Designing a minibinder for a RelE/ParE family toxin

The target is a RelE/ParE family toxin of a type II toxin-antitoxin system, from the DPANN group of archaea. The site on it is a broad surface of loops, strands and helices, where aromatic rings lie among charged side chains.

Target sequence: MKKPVAVIYVGEAKEAHLRLQKIAEEEKSKGITNSDNQRILNSLKQKEEILKSDPQYGDHIPRKYLNRKIIKKYGTDSIWRLEITGFWRALYTLTGDVVEIQALILDIMNHDDYSKLFGYRKK

Starting binder, a helical protein of 79 residues: MKISKLNKEFYEFIIMTAFGSEEILEEFLKMSDEERKKFLLENKDDFIEALEYKALSKQKGEIAKEFLTIFKEFVKENQ

This is the structural model for those sequences.
């Protein structure tokens, strides 16, 4: 029997998601459409649906890129990355119990923040 | 499997699956065949780990299993 999957924004991702929703609502009330913020929010909604049917759709980050600071920051040593529009990425982890899988969205970041966090080096 | 028979689609898939870095992919694609072989072998455990997890995906699992098999054959023939 296939367990349901819940997508839950936690920690920094929860704050980022709430801010994005507020900005998009303000933009819409001012007649602004198709902003970067709205595109990111819409992509997150699409990726949530993908994760609900396929929680392993993202890329599992190899262990050697998870130093002690990253593990402490997110509280897990098993982190997945999920591409979203505009070269943004969401980080998530999978947890759960006998009745449910939880995809916990840990962070939402742009390209530069992702590269800095995992030690990818630019010249 | 010989390095010369591996194509761009394969490299894009495994590099992005393991590292998620367009910069690493761009640098890899500029490498000579010998440099690519060295990079793949030096990071073999990262590629295998990442591809084994991707193989669990409903949408991408079948292609990930195919590429994992190809990668393991490459490693076996080149160590």
């Amino acid at each position: 029997m296939k367990k349901p999957v819940a997508v839950i924004y936690v920690g920094e991702a929860k704050e980022a998601h709430l801010r994005l929703q507020k900005i998009a609502e303000e933009e819409k009330s001012k007649g602004i459409t198709n902003s970067d913020n709205q595109r990111i929010l819409n992509s997150l909604k699409q990726k949530e649906e993908i994760l609900k049917s396929d929680p392993q759709y993202g890329d599992h980050i190899p262990r050697k890129y998870l130093n002690r600071k990253i593990i402490k920051k997110y509280g897990t040593d098993s982190i997945w990355r999920l591409e979203i529009t505009g070269f943004w990425r969401a980080l998530y982890t999978l947890t759960g119990d006998v009745v449910e899988i939880q995809a916990l969205i840990l962070d939402i970041m742009n390209h530069d923040d992702y590269s800095k966090l995992f030690g990818y080096r630019k010249k | 499997m010989k390095i010369s028979k591996l194509n761009k689609e394969f490299y894009e898939f495994i590099i992005m699956t393991a590292f998620g870095s367009e910069e690493i992919l761009e640098e890899f694609l500029k490498m000579s065949d010998e440099e690519r072989k060295k990079f793949l072998l030096e990071n073999k455990d990262d590629f295998i780990e990442a591809l084994e997890y991707k193989a669990l995906s409903k949408q991408k699992g079948e292609i990930a299993k195919e590429f994992l098999t190809i990668f393991k054959e490459f490693v076996k023939e080149n160590q």

One part of the site runs from the target's Ser53 to Tyr65, mostly as loop, and faces chiefly the binder's third helix and the residues just after it. Another includes the target's strand residues Arg81 and Arg89, together with His111, Tyr114 and Tyr120, and meets the binder where its first helix turns into its second. Every structure and outcome here is a computer model's prediction, and none has been measured.

What happens with threonine in place of Tyr53, in the binder's third helix? Predicted binding is greatly reduced. Tyrosine rests against the target's His60 and Trp80, and threonine still touches both, so the partners alone do not explain the loss. A short, branched side chain probably covers those rings less well than another ring does, and it is also less suited to a helix. Tyr53 stays.

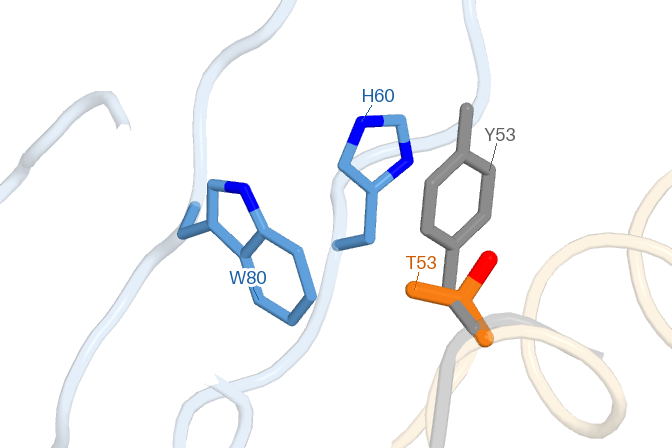
Threonine (orange) in place of the binder's Tyr53 (gray), with the target's His60 and Trp80 in blue. Each close-up shows one of several predicted models, with close polar atoms joined by dashes; a bond that most other predictions lack is treated as absent in the text.

Does reversing a charge matter, with glutamate in place of Lys38 in the same helix? It leaves predicted binding essentially unchanged. Neither side chain makes lasting contact with the target, which likely explains the indifference. The replacement is not kept.

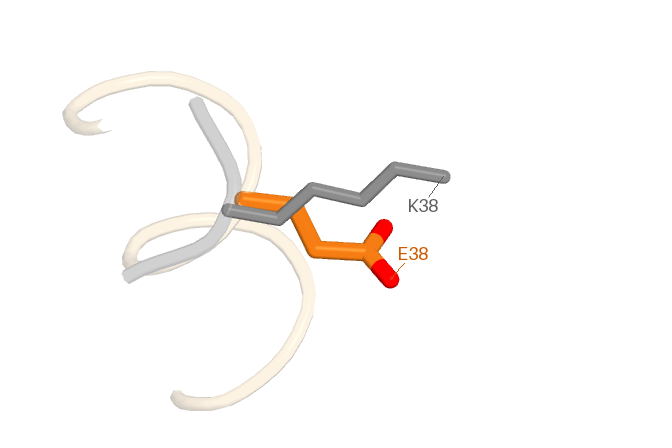
Glutamate in place of the binder's Lys38, with no target residue near enough to be drawn.

What about aspartate in place of Gly20, in the loop after the binder's first helix? Predicted binding falls sharply. Glycine makes a backbone hydrogen bond to the target's Arg89. Aspartate forms salt bridges with the target's Arg81 and Arg89 and presses against Arg81 and Tyr114, but its neighbours pay: the binder's Phe19 loses its backbone hydrogen bond to Tyr114, and the binder's Glu22 loses its salt bridge to Arg89. The turn seems to need the small size or backbone freedom of glycine, which is retained.

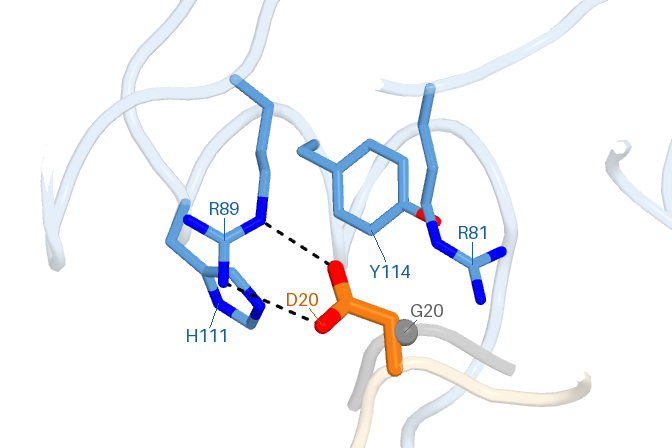
Aspartate in place of the binder's Gly20, among the target's Arg81, Arg89, His111 and Tyr114.

How does the binder fare with threonine in place of Glu23, in its second helix? This design has reduced predicted binding. Glutamate hydrogen-bonds to the target's His111, whereas threonine only grazes it. Reach and negative charge are lost together, and either could be responsible. Glu23 remains.

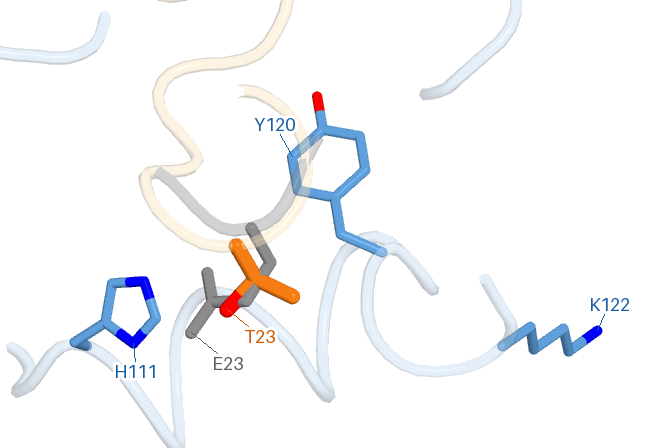
Threonine in place of the binder's Glu23, near the target's His111, Tyr120 and Lys122.

One residue along, what comes of valine in place of Ile24? Predicted binding is about the same. Isoleucine lies against the target's Tyr120, and valine, one carbon smaller, hardly reaches it. That contact appears to contribute little, and the starting sequence is still the best design so far.

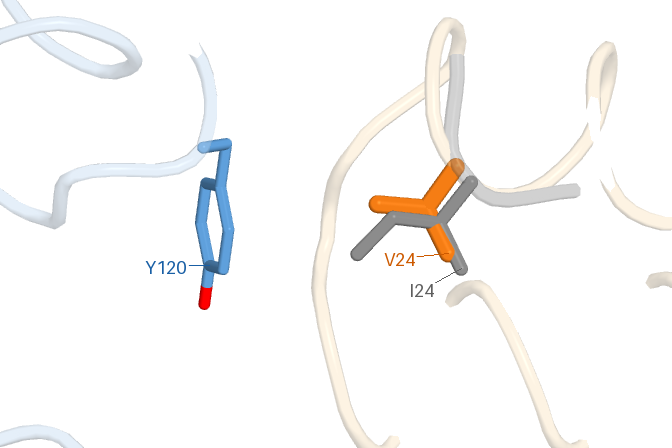
Valine in place of the binder's Ile24, beside the target's Tyr120.

What if the second helix carries isoleucine in place of Glu23? Predicted binding is reduced. The hydrogen bond to the target's His111 gives way to nonpolar contact with His111 and Lys122, while the binder's Glu22 picks up a hydrogen bond to His111. These gains apparently do not make up for removing an acidic group near a target lysine, and the design is set aside.

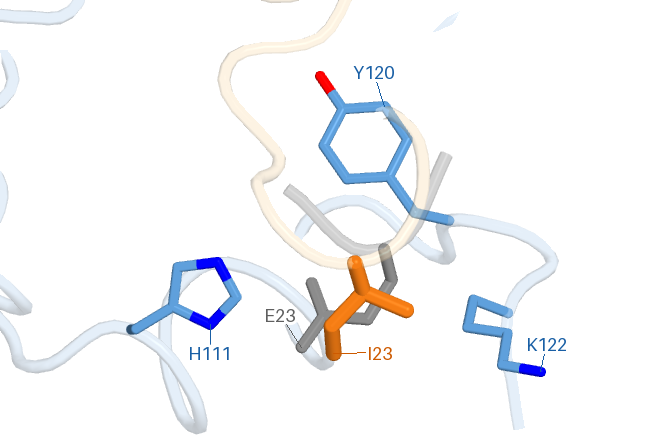
Isoleucine in place of the binder's Glu23, with the target's His111, Tyr120 and Lys122.

What does arginine in place of Lys58 do, in the loop after the binder's third helix? It makes no appreciable difference to predicted binding. Both residues hydrogen-bond to the backbone of the target's Ser53, touch its Asp54 and bond to Asp54 through their own backbone. Arginine also leans on the target's Lys2, but the two positive charges remain close, as before. With so much preserved, a similar result makes sense, and lysine stays.

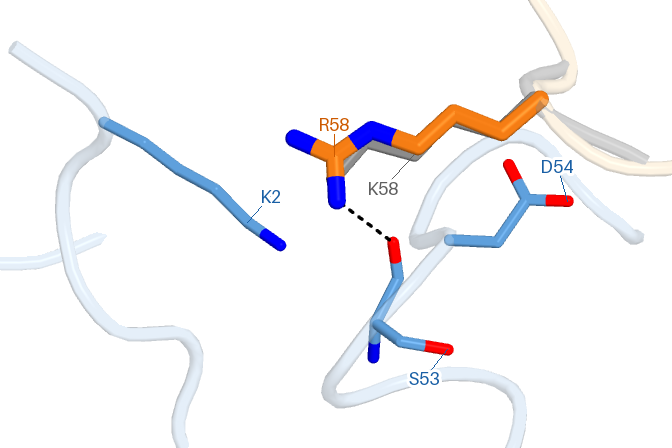
Arginine in place of the binder's Lys58, alongside the target's Lys2, Ser53 and Asp54.

And aspartate in place of Glu23, back in the binder's second helix? Predicted binding holds steady. The shorter acid gives up the hydrogen bond to the target's His111 and touches its Lys122 instead. Set beside threonine and isoleucine, this suggests that negative charge matters more here than that particular bond. With no gain from the replacement, glutamate is kept.

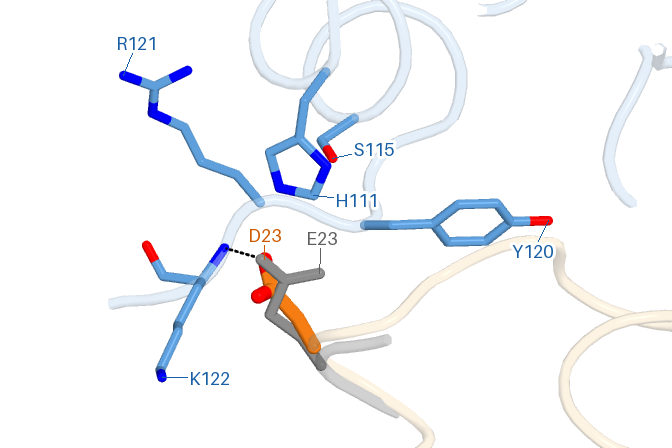
Aspartate in place of the binder's Glu23, with target residues including His111, Arg121 and Lys122.

What follows from threonine in place of Leu56, at the end of the binder's third helix? The result is a reduction in predicted binding. Both side chains sit against the target's Gln56, so the contacts offer no clear reason. Leucine may supply more nonpolar surface or support the helix better, and it keeps its place.

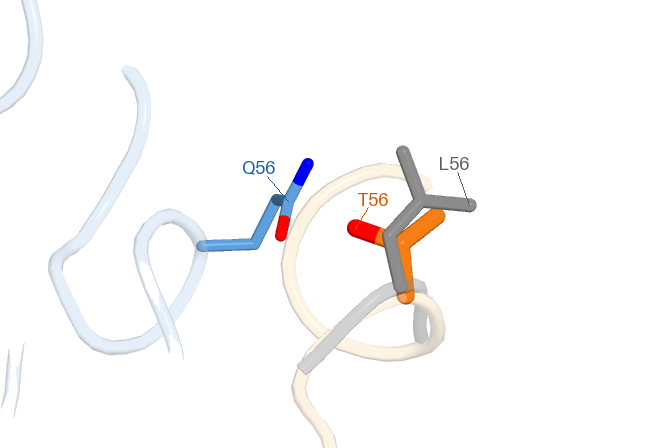
Threonine in place of the binder's Leu56, next to the target's Gln56.

How about serine in place of Glu22, at the start of the binder's second helix? Predicted binding drops. Glutamate lies against the target's Phe87 and forms a salt bridge with its Arg89, while serine has no stable contact. The replacement does remove a negative charge from near the target's Glu83, but any relief seems smaller than the loss. Glu22 is retained.

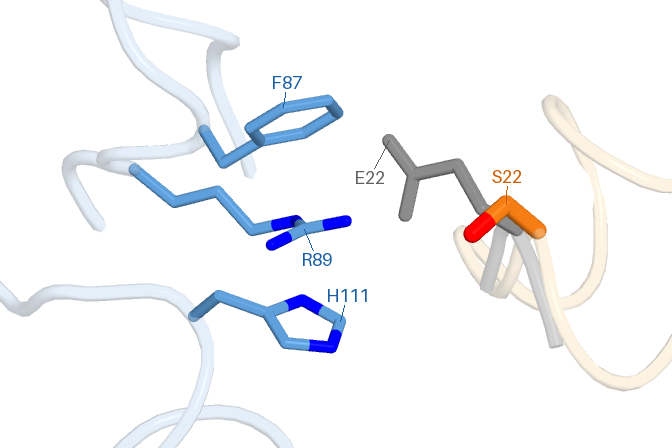
Serine in place of the binder's Glu22, with the target's Phe87, Arg89 and His111.

What is the effect of glutamate in place of Phe19, at the end of the binder's first helix? It reduces predicted binding. Phenylalanine contacts the target's Tyr65 and makes a backbone hydrogen bond to its Tyr114. Glutamate still touches Tyr65 and even hydrogen-bonds to it, but the bond to Tyr114 disappears. A ring probably seats this end of the helix better than a charged group that prefers water, and Phe19 stays.

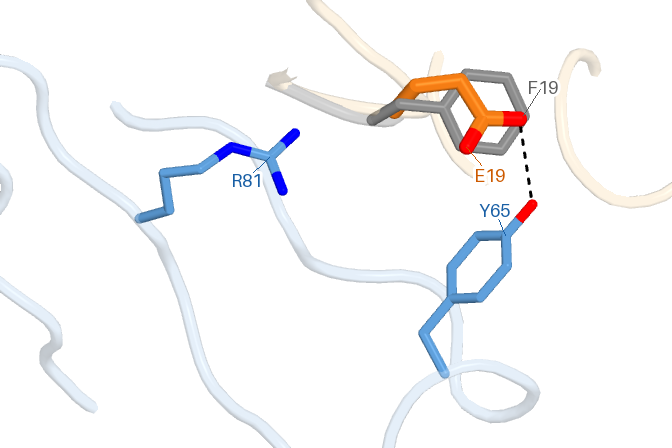
Glutamate in place of the binder's Phe19, near the target's Tyr65 and Arg81.

Next door in the binder, what about tryptophan in place of Ala18? Predicted binding is much reduced. Alanine only brushes the target's Pro62 and Arg81. Tryptophan reaches the target's Pro62, Lys64 and Tyr65 and gains a backbone hydrogen bond to Arg81, yet the binder's Glu49 loses both its contact with Pro62 and its hydrogen bond to the backbone of the target's Arg63. The bulky ring may be prying that loop away from the third helix. The design is dropped.

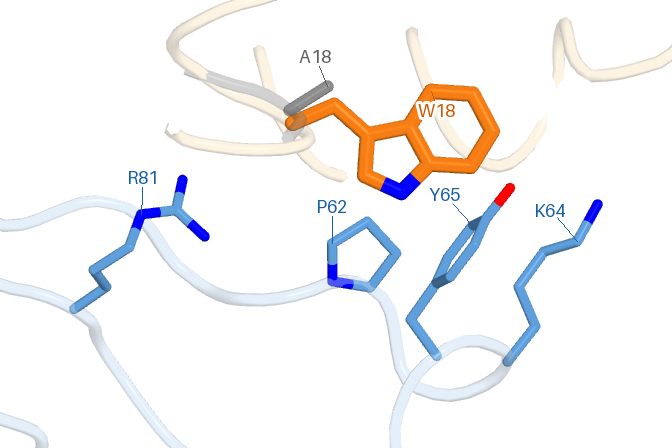
Tryptophan in place of the binder's Ala18, among the target's Pro62, Lys64, Tyr65 and Arg81.

What happens with alanine in place of Lys54, in the binder's third helix? Predicted binding is improved. Lys54 forms a salt bridge with the target's Asp59 and hydrogen bonds to the backbone of its Tyr57 and Gly58. Alanine makes no persistent contact, but the binder's Lys60, which had simply rested on Tyr57, takes over those same interactions. Perhaps the two lysines compete for one spot and Lys60 fills it more comfortably; alanine also suits a helix. This becomes the best design so far.

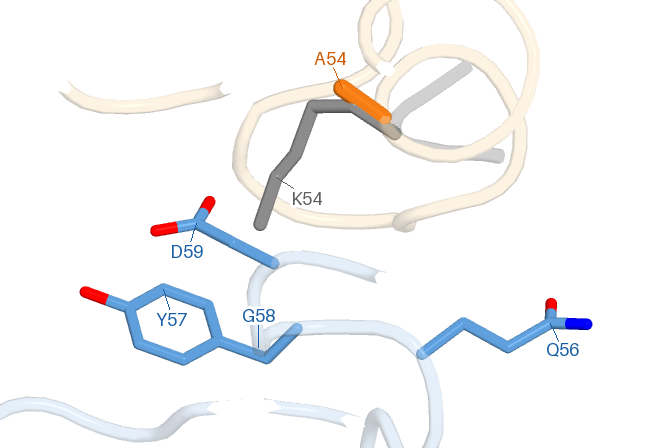
Alanine in place of the binder's Lys54, facing the target's Gln56, Tyr57, Gly58 and Asp59.

With Ala54 carried forward, how does the binder respond to arginine in place of Tyr53? There is a large reduction in predicted binding. Tyrosine lies against the target's His60 and Trp80, but the arginine design cannot be placed reliably on the target, so its contacts are unknown. Together with the threonine result, this hints that the patch prefers an uncharged aromatic ring. Tyr53 stays again.

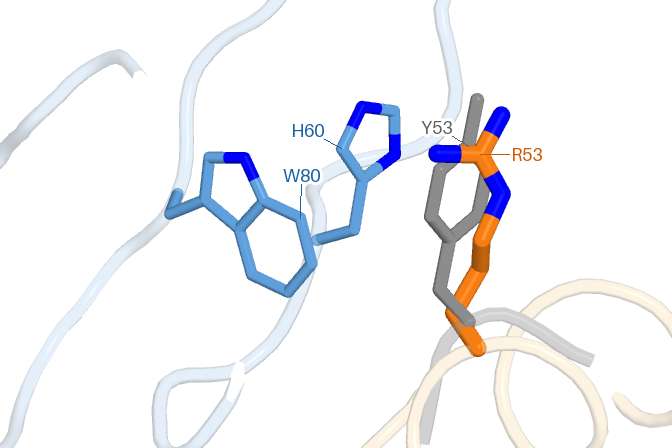
Arginine in place of the binder's Tyr53, with the target's His60 and Trp80.

What does valine in place of Ala18 do in the binder's first helix? It improves predicted binding. In the best design so far, alanine merely skims the target's Pro62, Arg81 and Tyr120. Valine settles against the target's Pro62 and Tyr65, and the binder's Asp46 gains contact with Tyr65 too. Unlike tryptophan, it leaves the contacts of the binder's Glu49 intact, so the space seems to fit a modest nonpolar group. Val18 is carried forward with Ala54.

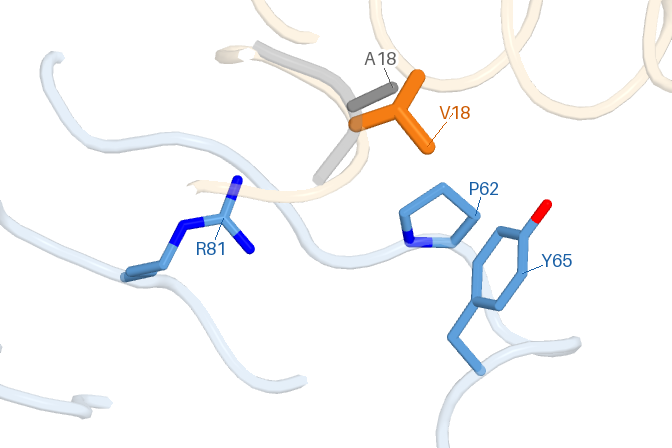
Valine in place of the binder's Ala18, beside the target's Pro62, Tyr65 and Arg81.

What comes of isoleucine in place of Gln59, in the loop before the binder's fourth helix? Predicted binding is effectively unchanged. Both residues touch the target's Tyr57 and use their backbone to hydrogen-bond to its Asp54, a role either can plausibly fill. Isoleucine adds contact with Asp54, and the binder's Val18 gains a backbone hydrogen bond to the target's Arg81, without evident benefit. Glutamine remains.

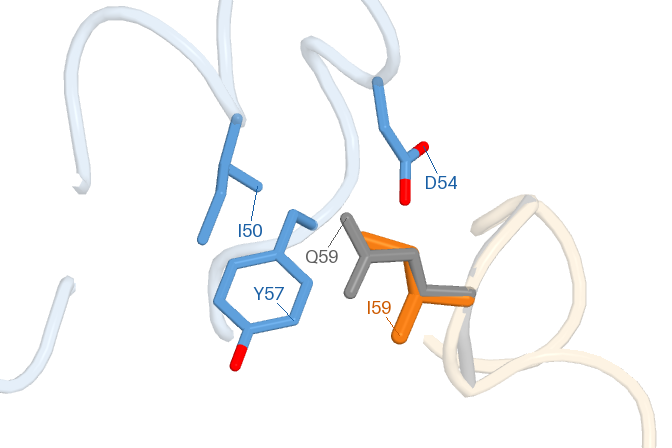
Isoleucine in place of the binder's Gln59, near the target's Ile50, Asp54 and Tyr57.

And alanine in place of Asp46, in the binder's third helix? This design shows improved predicted binding. Aspartate contacts the target's Pro62, Lys64 and Tyr65, with a salt bridge to the lysine and a hydrogen bond to the tyrosine. Alanine keeps only the contacts with Pro62 and Tyr65, so the contacts alone do not explain the gain. Stripping water from an acid beside these rings may cost more than its bonds repay, and alanine favors a helix more than aspartate does. Ala46 joins Val18 and Ala54 in the best design so far.

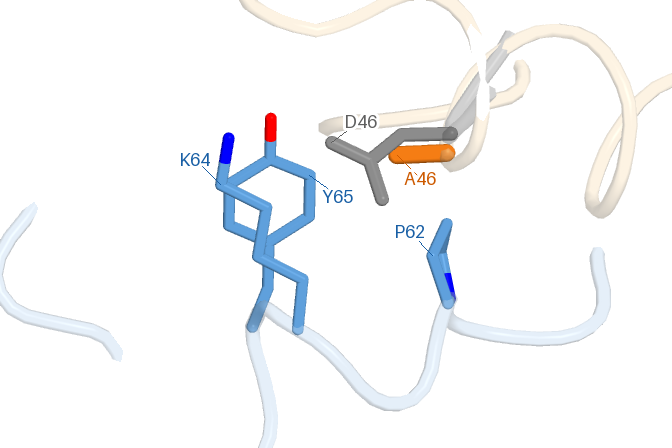
Alanine in place of the binder's Asp46, with the target's Pro62, Lys64 and Tyr65.

What about glutamate in place of Lys60, at the start of the binder's fourth helix? Predicted binding is severely reduced. Lysine holds the salt bridge to the target's Asp59 and the hydrogen bonds to the backbone of its Tyr57 and Gly58. No trustworthy arrangement emerges for the glutamate design, so the reason must be inferred: an acid cannot donate those bonds and would repel Asp59. Lys60 is kept.

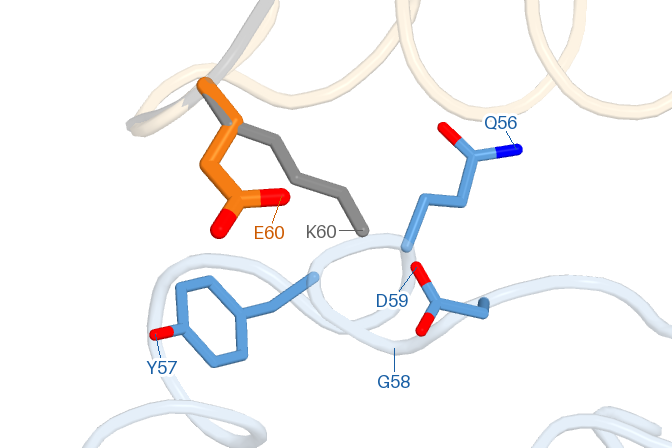
Glutamate in place of the binder's Lys60, laid onto the earlier design's pose, with the target's Gln56, Tyr57, Gly58 and Asp59.

The best design overall has valine in place of Ala18, alanine in place of Asp46 and alanine in place of Lys54. Its predicted binding is greatly improved over the start, and its interface is modelled with confidence.

Final sequence: MKISKLNKEFYEFIIMTVFGSEEILEEFLKMSDEERKKFLLENKDAFIEALEYAALSKQKGEIAKEFLTIFKEFVKENQ

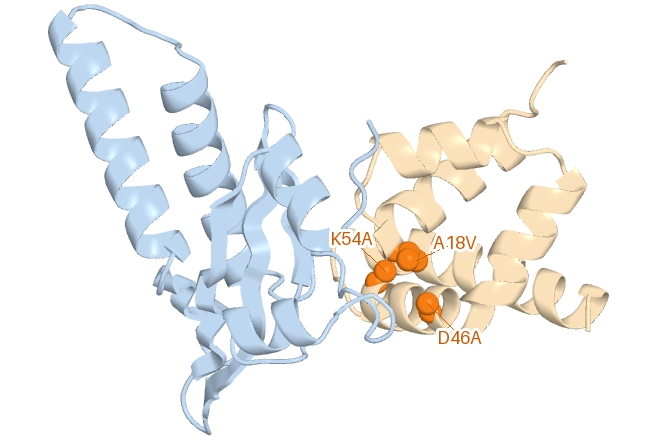
The whole final complex, with the target in pale blue, the binder in pale orange and the side chains that differ from the start as orange spheres.

So what does this target want from a binder? Along the target's long loop, the predictions favor an aromatic ring at binder position 53 against the target's His60 and Trp80, leucine at 56 against its Gln56, and lysine at 60 to meet its Asp59 and the adjoining backbone, with alanine at 54. Around the target's Pro62 and Tyr65, they favor nonpolar binder residues: valine at 18, phenylalanine at 19 and alanine at 46. Where the binder turns into its second helix, they favor glycine at 20, glutamate at 22 for the target's Arg89, and either acid at 23. Binder positions 24, 38, 58 and 59 each tolerate the one replacement tried.

The predictions argue against a very bulky residue at binder position 18, an acid at 19, 20 or 60, loss of the ring at 53, and loss of the negative charge at 22 or 23. Across this site, they favor side chains that fit the available space and leave neighbouring contacts intact, even over ones that make more bonds of their own.